# Mutating a nanobody against a DUF5655 domain-containing protein

Target, a DUF5655 domain-containing protein: MERAKVLSDIAVKVWEAPKLEKEVLDLYRPNSKGKANYTIDDYPFLSPKSSSYVKEIRKLFDALRKEVLAIDEVVVEEHLKRYIAFKAETNFVDVVPQSKRLRLSLNMPFTEIHDPKEMCEDVSNVGRWGNGDVEIGFSDIKELPYIMNLIRQSFERQMTNEDEE

Starting nanobody, numbered sequentially along its chain: QVQLQESGGGLVQAGGSLRLSCAASGSISRNSWFTWYRQAPGKQREWVATMKNNGSTEYASSVEGRFTLSRDNAKNTVYLQMNSLKPEDTAVYYCNLDGLRGDYWGQGTQVTVSS

This is the structural model for those sequences.
């Protein structure tokens, strides 16, 4: 019963998502007087104030955020027009909230990632948002430990990968 | 680009069965979910059933036990087996493929259940 109700609520939001997603993207335009000042509340699927709010996706993001920030004290969170970046030298993981999942982009070559469960997709020919050639869908909290292993690979590559002179 | 084609709709008497097909052409993300929606005249489009990327299935309470999703990976096709059909199942049925880079919709197939 509760599962069917939750799916019904999600389906209603999914039905409206293409339309609402477009309207929300138009609202994210940067301020012309200076740098954009985005916060977590500017992402409609993450904000309780939004009519497009998805509580389950916000819970996934909060859990992910906690783990990513805990990787190293140098890690900072940046809110951009279309995505949330976690940065050290530059972005090592970018997060695009969606109604059914968090889309993650890792800033590393697809050929270098160790992914025995084959959750990653090679997007080297289609990447448009964020940095890197690796994309993953995160939709189930049970996936978090494995997802974090993939994210740590991107972080460690950025921090230590100086192989050639 | 992905294109979706629904088929298998038609006219059936109450208590009958139909099998809808949603065939996808093109490259499909492994993170994609297949969902069936339906829309009766004058009503909002409603969720019917979803097959997640891991193969798990979920159904609206109004169809659970009567409708079954299945997949043929070789044909890139998802099926909705509809049994014990009722007049209230009359609608246009739409297939949706929702992936990491957006979603795709078919044109719909009409299902009419006569009493």
């Amino acid at each position: 019963m509760e599962r069917a109700k939750v799916l019904s609520d999600i389906a209603v939001k999914v039905w409206e998502a293409p339309k609402l997603e477009k309207e929300v993207l138009d609202l994210y335009r940067p301020n012309s007087k200076g740098k954009a000042n985005y916060t977590i509340d500017d992402y409609p699927f993450l904000s309780p104030k939004s009519s497009s709010y998805v509580k389950e996706i916000r819970k996934l993001f909060d859990a992910l955020r906690k783990e990513v920030l805990a990787i190293d004290e140098v890690v900072v969170e940046e809110h951009l027009k279309r995505y949330i970046a976690f940065k050290a030298e530059t972005n090592f993981v970018d997060v695009v909230p969606q109604s059914k999942r968090l889309r993650l982009s890792l800033n590393m070559p697809f050929t270098e990632i160790h992914d025995p469960k084959e959750m990653c997709e090679d997007v080297s020919n289609v990447g448009r948002w964020g940095n890197g050639d690796v994309e993953i869908g995160f939709s189930d909290i049970k996936e978090l430990p494995y997802i974090m292993n993939l994210i740590r690979q991107s972080f460690e590559r950025q921090m230590t990968n100086e192989d050639e002179e | 680009q992905v294109q979706l084609q629904e088929s298998g709709g038609g006219l059936v008497q109450a208590g009958g069965s139909l099998r809808l097909s949603c065939a996808a052409s093109g490259s499909i993300s492994r993170n994609s979910w297949f969902t069936w929606y339906r829309q009766a005249p004058g009503k909002q489009r409603e969720w019917v059933a979803t097959m997640k990327n891991n193969g798990s299935t979920e159904y609206a309470s109004s169809v659970e036990g009567r409708f079954t999703l299945s997949r043929d990976n070789a044909k890139n096709t998802v099926y909705l087996q509809m049994n014990s059909l009722k007049p209230e199942d009359t609608a246009v049925y739409y297939c949706n493929l929702d992936g990491l880079r957006g979603d795709y919709w078919g044109q719909g197939t009409q299902v009419t259940v006569s009493s």

All structures and binding effects here are computed rather than measured, so they may be mistaken.

## S to R at position 29, D to W at 98, L to N at 100

Q: What do these mutations in the binder's CDR1 and CDR3 loops do to binding?

A: Predicted binding becomes far weaker. Originally, binder S29 hydrogen-bonds to target E121, D98 forms salt bridges with target K100 and R101, and L100 rests against target R101, R103 and I136. The variant cannot be placed reliably, and we cannot single out a culprit. The starting design remains our reference, the best so far.

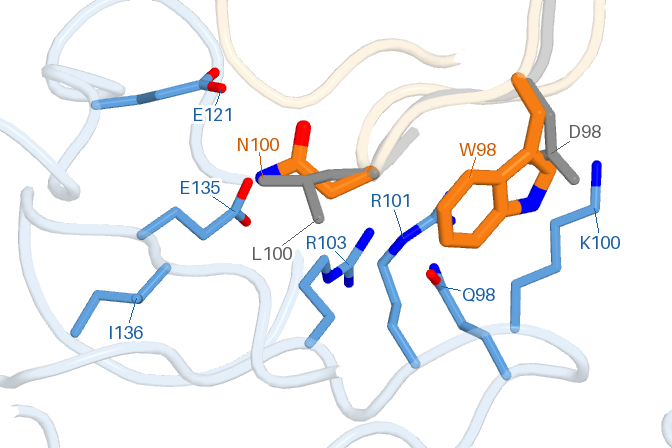
D to W at 98 and L to N at 100 are overlaid on the earlier pose near target K100, R101 and R103, with old side chains gray, new ones orange and target residues blue. The close-ups each come from a single predicted structure, whose polar contacts are dashed; some don't hold up in repeat predictions, and the text doesn't count them.

## L to H at position 100

Q: Is this CDR3 mutation's effect on affinity positive, negative or null?

A: Strongly negative, the prediction says, and no dependable pose emerges. Leucine packs against target I136, R101 and R103, while its backbone hydrogen-bonds to target Q98 and R103. A flat, more polar histidine probably fits this spot poorly. We keep leucine.

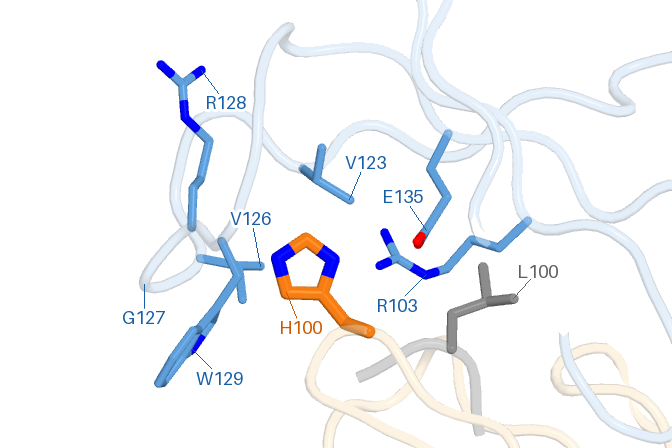
L to H at position 100, near target R103, V126 and E135.

## N to I at position 31

Q: Does isoleucine here in CDR1 make a better binder?

A: No, it is predicted to make a far worse one, with no trustworthy pose. The binder's asparagine hydrogen-bonds to target E121 and the backbone of target G137. Isoleucine's side chain cannot form hydrogen bonds, which may explain the loss. N31 stays.

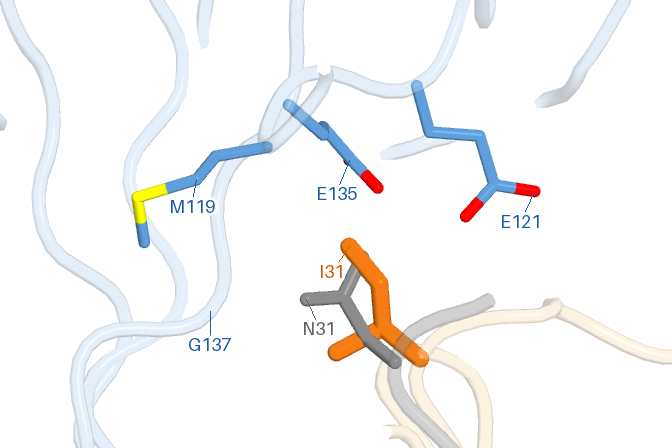
N to I at position 31, beside target M119, E121 and G137.

## R to Q at position 101

Q: Could you say whether this CDR3 mutation favors binding?

A: It is modelled as highly unfavorable and leaves the pose uncertain. Binder R101 lies against target V126 and forms a salt bridge with target E135, although it also sits near the positive target R103. Neutral glutamine would remove both repulsion and salt bridge, and the bridge seems to matter more. The reference stands.

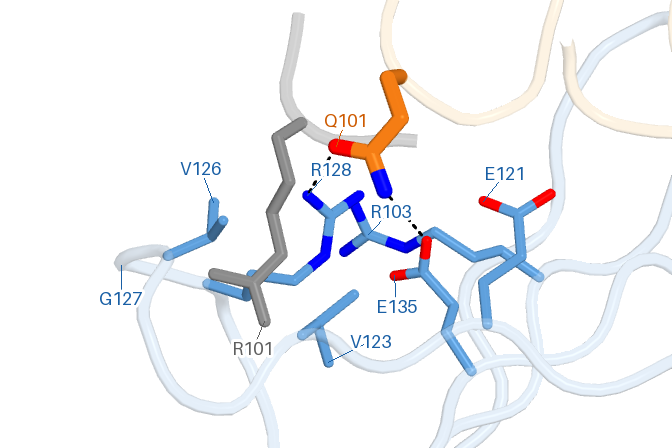
R to Q at position 101, with target R103, V126 and E135.

## R to Y at position 101

Q: Is tyrosine at the same position an improvement over the reference?

A: No, it is a large predicted step backward, again without a reliable pose. A ring could in principle cover target V126, but tyrosine, like glutamine, offers target E135 no positive charge. Together these variants suggest that arginine's charge and reach matter, and we retain it.

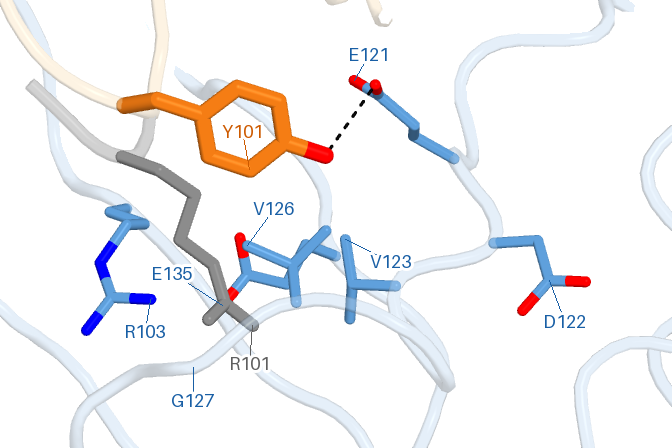
R to Y at position 101, with target R103, V126 and E135.

## S to Y at position 56, G to D at 102

Q: What consequence does this pair, in CDR2 and CDR3 respectively, have for binding?

A: Binding is expected to strengthen, and the pair enters the reference. Position 56 has no lasting target contact before or after, and 102 goes from none to grazing target K22. The pose shifts, however: binder W33 gains packing against target R101 and S139, and binder N31 trades a backbone hydrogen bond with target E121 for one with target R101. Binder L100 leaves target I136. The benefit may be indirect, and this variant cannot apportion it.

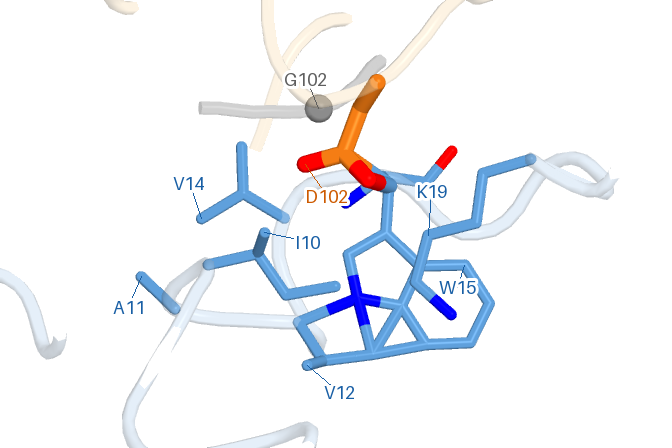
G to D at position 102, near target A11, W15 and K19.

## N to T at position 54

Q: Is the effect of this CDR2 mutation positive, negative or null?

A: Positive for computed affinity, so T54 is carried forward. Asparagine only brushes target E143, and threonine brushes target M119 as well. As the pose adjusts, binder K52 gains a hydrogen bond to target S139, and binder N31 bonds to target M119's backbone and meets target I136. These gains plausibly outweigh binder R30's lost bond to target E118's backbone.

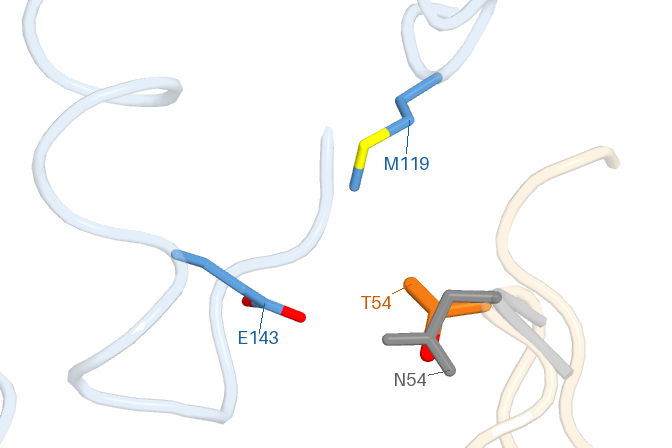
N to T at position 54, beside target M119 and E143.

## S to A at position 32, W to F at 33, T to L at 57

Q: Would you call these CDR1 and CDR2 mutations favorable?

A: They are about neutral in the prediction, so the reference holds. Positions 32 and 57 make no persistent target contact either way. At 33, the smaller ring still meets target K100 and S139 but loses target R101, and the pose shifts. Tryptophan itself appears dispensable.

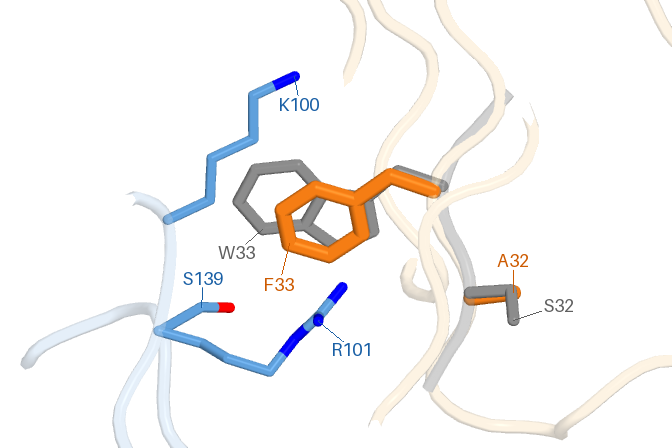
W to F at 33 and S to A at 32, with the old binder overlaid on the new pose near target K100, R101 and S139.

## R to L at position 30

Q: Does this CDR1 mutation make the nanobody a better binder?

A: No, a worse one by prediction, and the reference is unchanged. Arginine lies along target E118 and hydrogen-bonds to target C120's backbone. Leucine instead packs against target E121 and makes a backbone hydrogen bond to it, apparently a poor exchange in this setting.

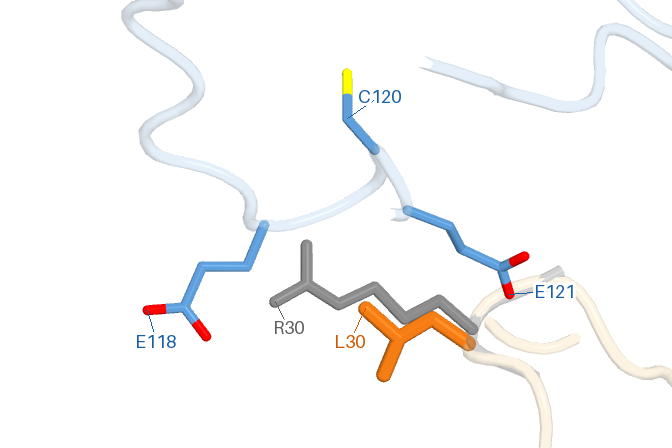
R to L at position 30, with the old binder overlaid on the new pose near target E118, C120 and E121.

## N to P at position 53

Q: Does this CDR2 variant improve on the reference?

A: No, modelled binding slips, so we set it aside. Neither residue steadily touches the target, but proline restricts the backbone, which may be why the pose moves. Binder N31 and W33 lose contacts with target R101, and binder R30 loses its bond to target C120. New packing in CDR3 apparently cannot compensate.

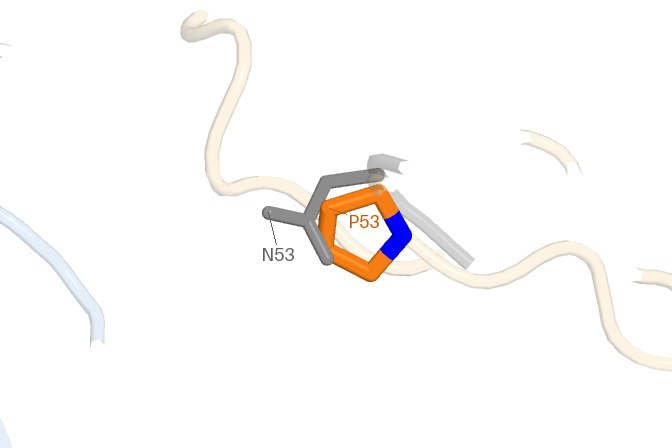
N to P at position 53, with no target residue near enough to draw.

## R to L at position 30, W to I at 33, F to V at 34

Q: What happens to binding when these CDR1 mutations come together?

A: It is predicted to weaken, and the reference stays. L30 gives up arginine's bond to target C120 and only skims target K117 and E118. I33 keeps packing against target K100 and R101 but loses S139, while position 34 has no stable contact either way. Binder K52 also loses its bond to target S139. Binder T35 and N96 gain hydrogen bonds to target K100, seemingly too little in return.

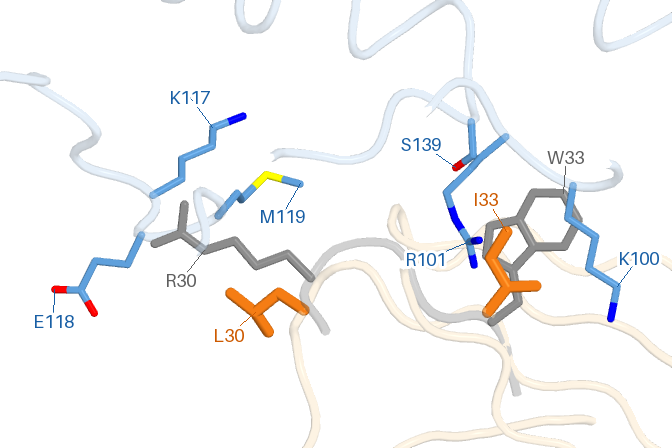
W to I at 33 and R to L at 30, with the old binder overlaid on the new pose near target K100, R101 and E118.

## D to G at position 102

Q: Is restoring this CDR3 glycine positive, negative or null for affinity?

A: Negative, as computed, so D102 stays and earns credit independently of Y56. Neither aspartate nor glycine holds a steady contact here, so direct interactions do not explain the result. Glycine may loosen the loop: the pose shifts, and hydrogen bonds rearrange in CDR1, where binder S29 loses its bond to target E121.

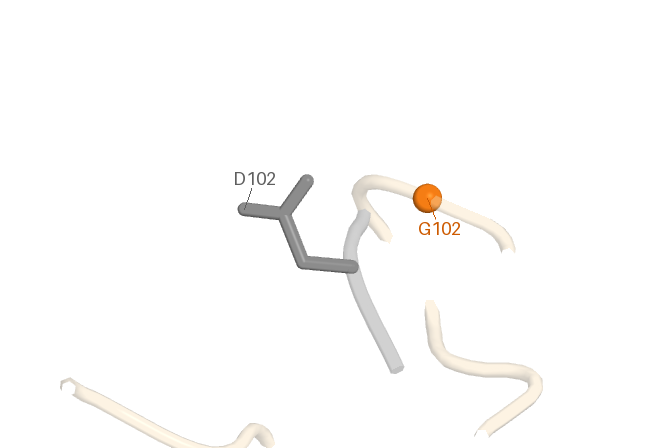
D to G at position 102, with no target residue within drawing range.

## K to P at position 52

Q: Could you say whether this CDR2 proline is favorable?

A: It is predicted to be very unfavorable, and no convincing pose is found. Lysine hydrogen-bonds to target S139. Proline cannot donate that bond and may also distort the loop. We keep K52.

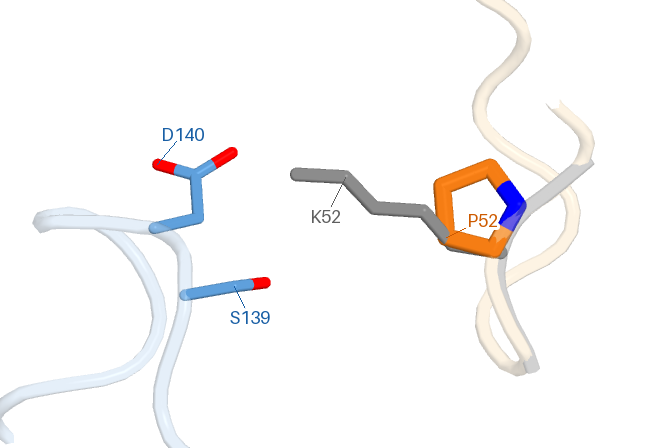
K to P at position 52, overlaid on the earlier pose beside target S139 and D140.

## R to L at position 30, F to V at 34, N to P at 53

Q: Does combining these CDR1 and CDR2 mutations make a better binder?

A: Yes, the prediction says it does, and all three enter the reference. In a shifted pose, L30 exchanges arginine's contacts for hydrophobic packing against target M119. V34 still makes no steady contact, and P53 now grazes target S139. Binder K52 gains a salt bridge with target D140, and binder T54 settles against target D140 and E143, although binder N31 and W33 lose some contacts.

L30 and P53 each hurt alone, so the mutations appear to cooperate, perhaps by seating both loops differently.

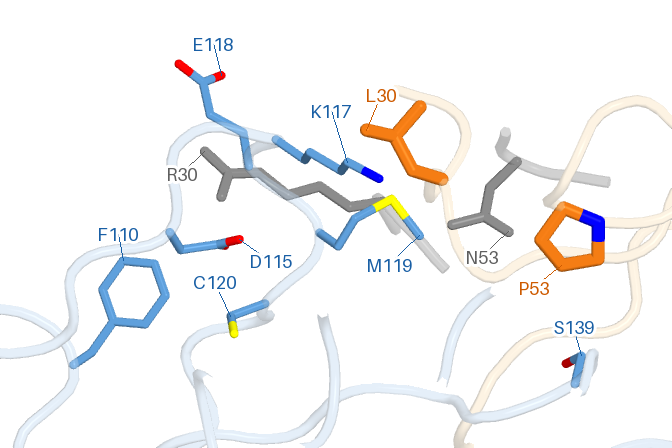
R to L at 30 and N to P at 53, near target E118, M119 and S139.

## W to I at position 33

Q: Is this CDR1 variant an improvement over the new reference?

A: Yes, a predicted improvement, and we keep it. Tryptophan packs against target K100 and S139 and hydrogen-bonds to the latter. Isoleucine lies against target K100 and R101, probably along their hydrocarbon stems. Its smaller size may give CDR2 room: binder K52 switches its salt bridge from target D140 to E56 and bonds to target S139's backbone, while binder T54 hydrogen-bonds to target D140.

Notice that only P53 separates this design from the unsuccessful variant at 30, 33 and 34. The proline that hurts alone helps here.

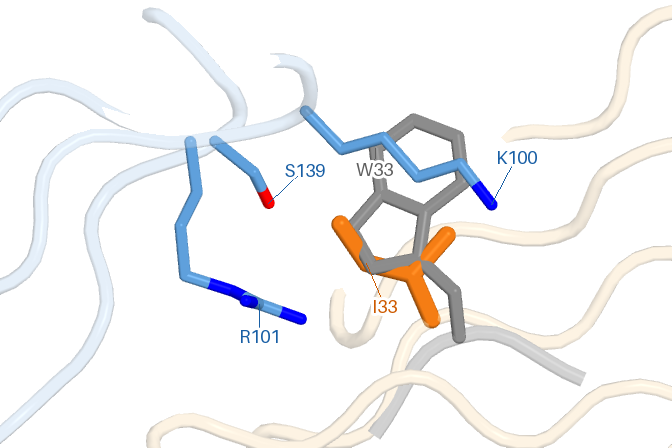
W to I at position 33, beside target K100, R101 and S139.

## What the target wants from a binder

This last variant is the best overall, predicted to bind far better than the start, with a confidently modelled interface. It carries L30, I33, V34, P53, T54, Y56 and D102.

Final sequence: QVQLQESGGGLVQAGGSLRLSCAASGSISLNSIVTWYRQAPGKQREWVATMKPTGYTEYASSVEGRFTLSRDNAKNTVYLQMNSLKPEDTAVYYCNLDGLRDDYWGQGTQVTVSS

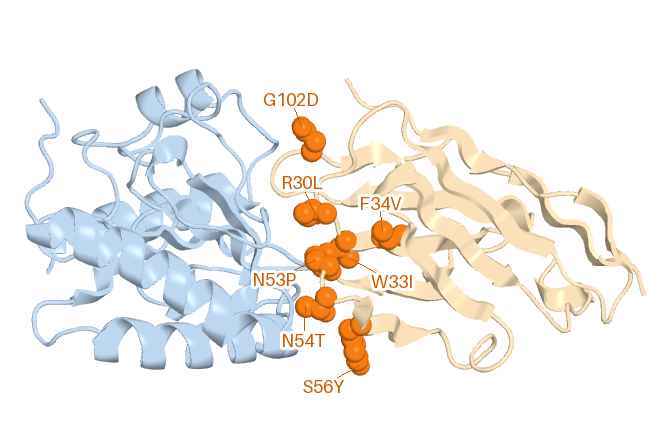
The whole final complex, with the target pale blue, the binder pale orange and side chains that differ from the start as orange spheres.

In CDR3, the predictions favor leucine at 100 against target R101, R103 and I136, and arginine at 101 pairing with target E135. The binder's acidic D98 complements target K100 and R101, though it is never tested alone.

In CDR1, they favor hydrogen bonding from N31 to target E121 and nearby backbone, with S29 also reaching E121. Aliphatic side chains suit position 30, against target M119, and 33, against target K100 and R101, when accompanied by binder V34 and P53. In CDR2, they favor lysine at 52 for target E56 and S139, and a small hydroxyl-bearing threonine at 54 for target D140.

They argue against histidine at 100, neutral replacements at 101, isoleucine at 31, proline at 52 and glycine at 102. They also favor judging mutations in combination, since a residue with little target contact can change how the others meet the surface.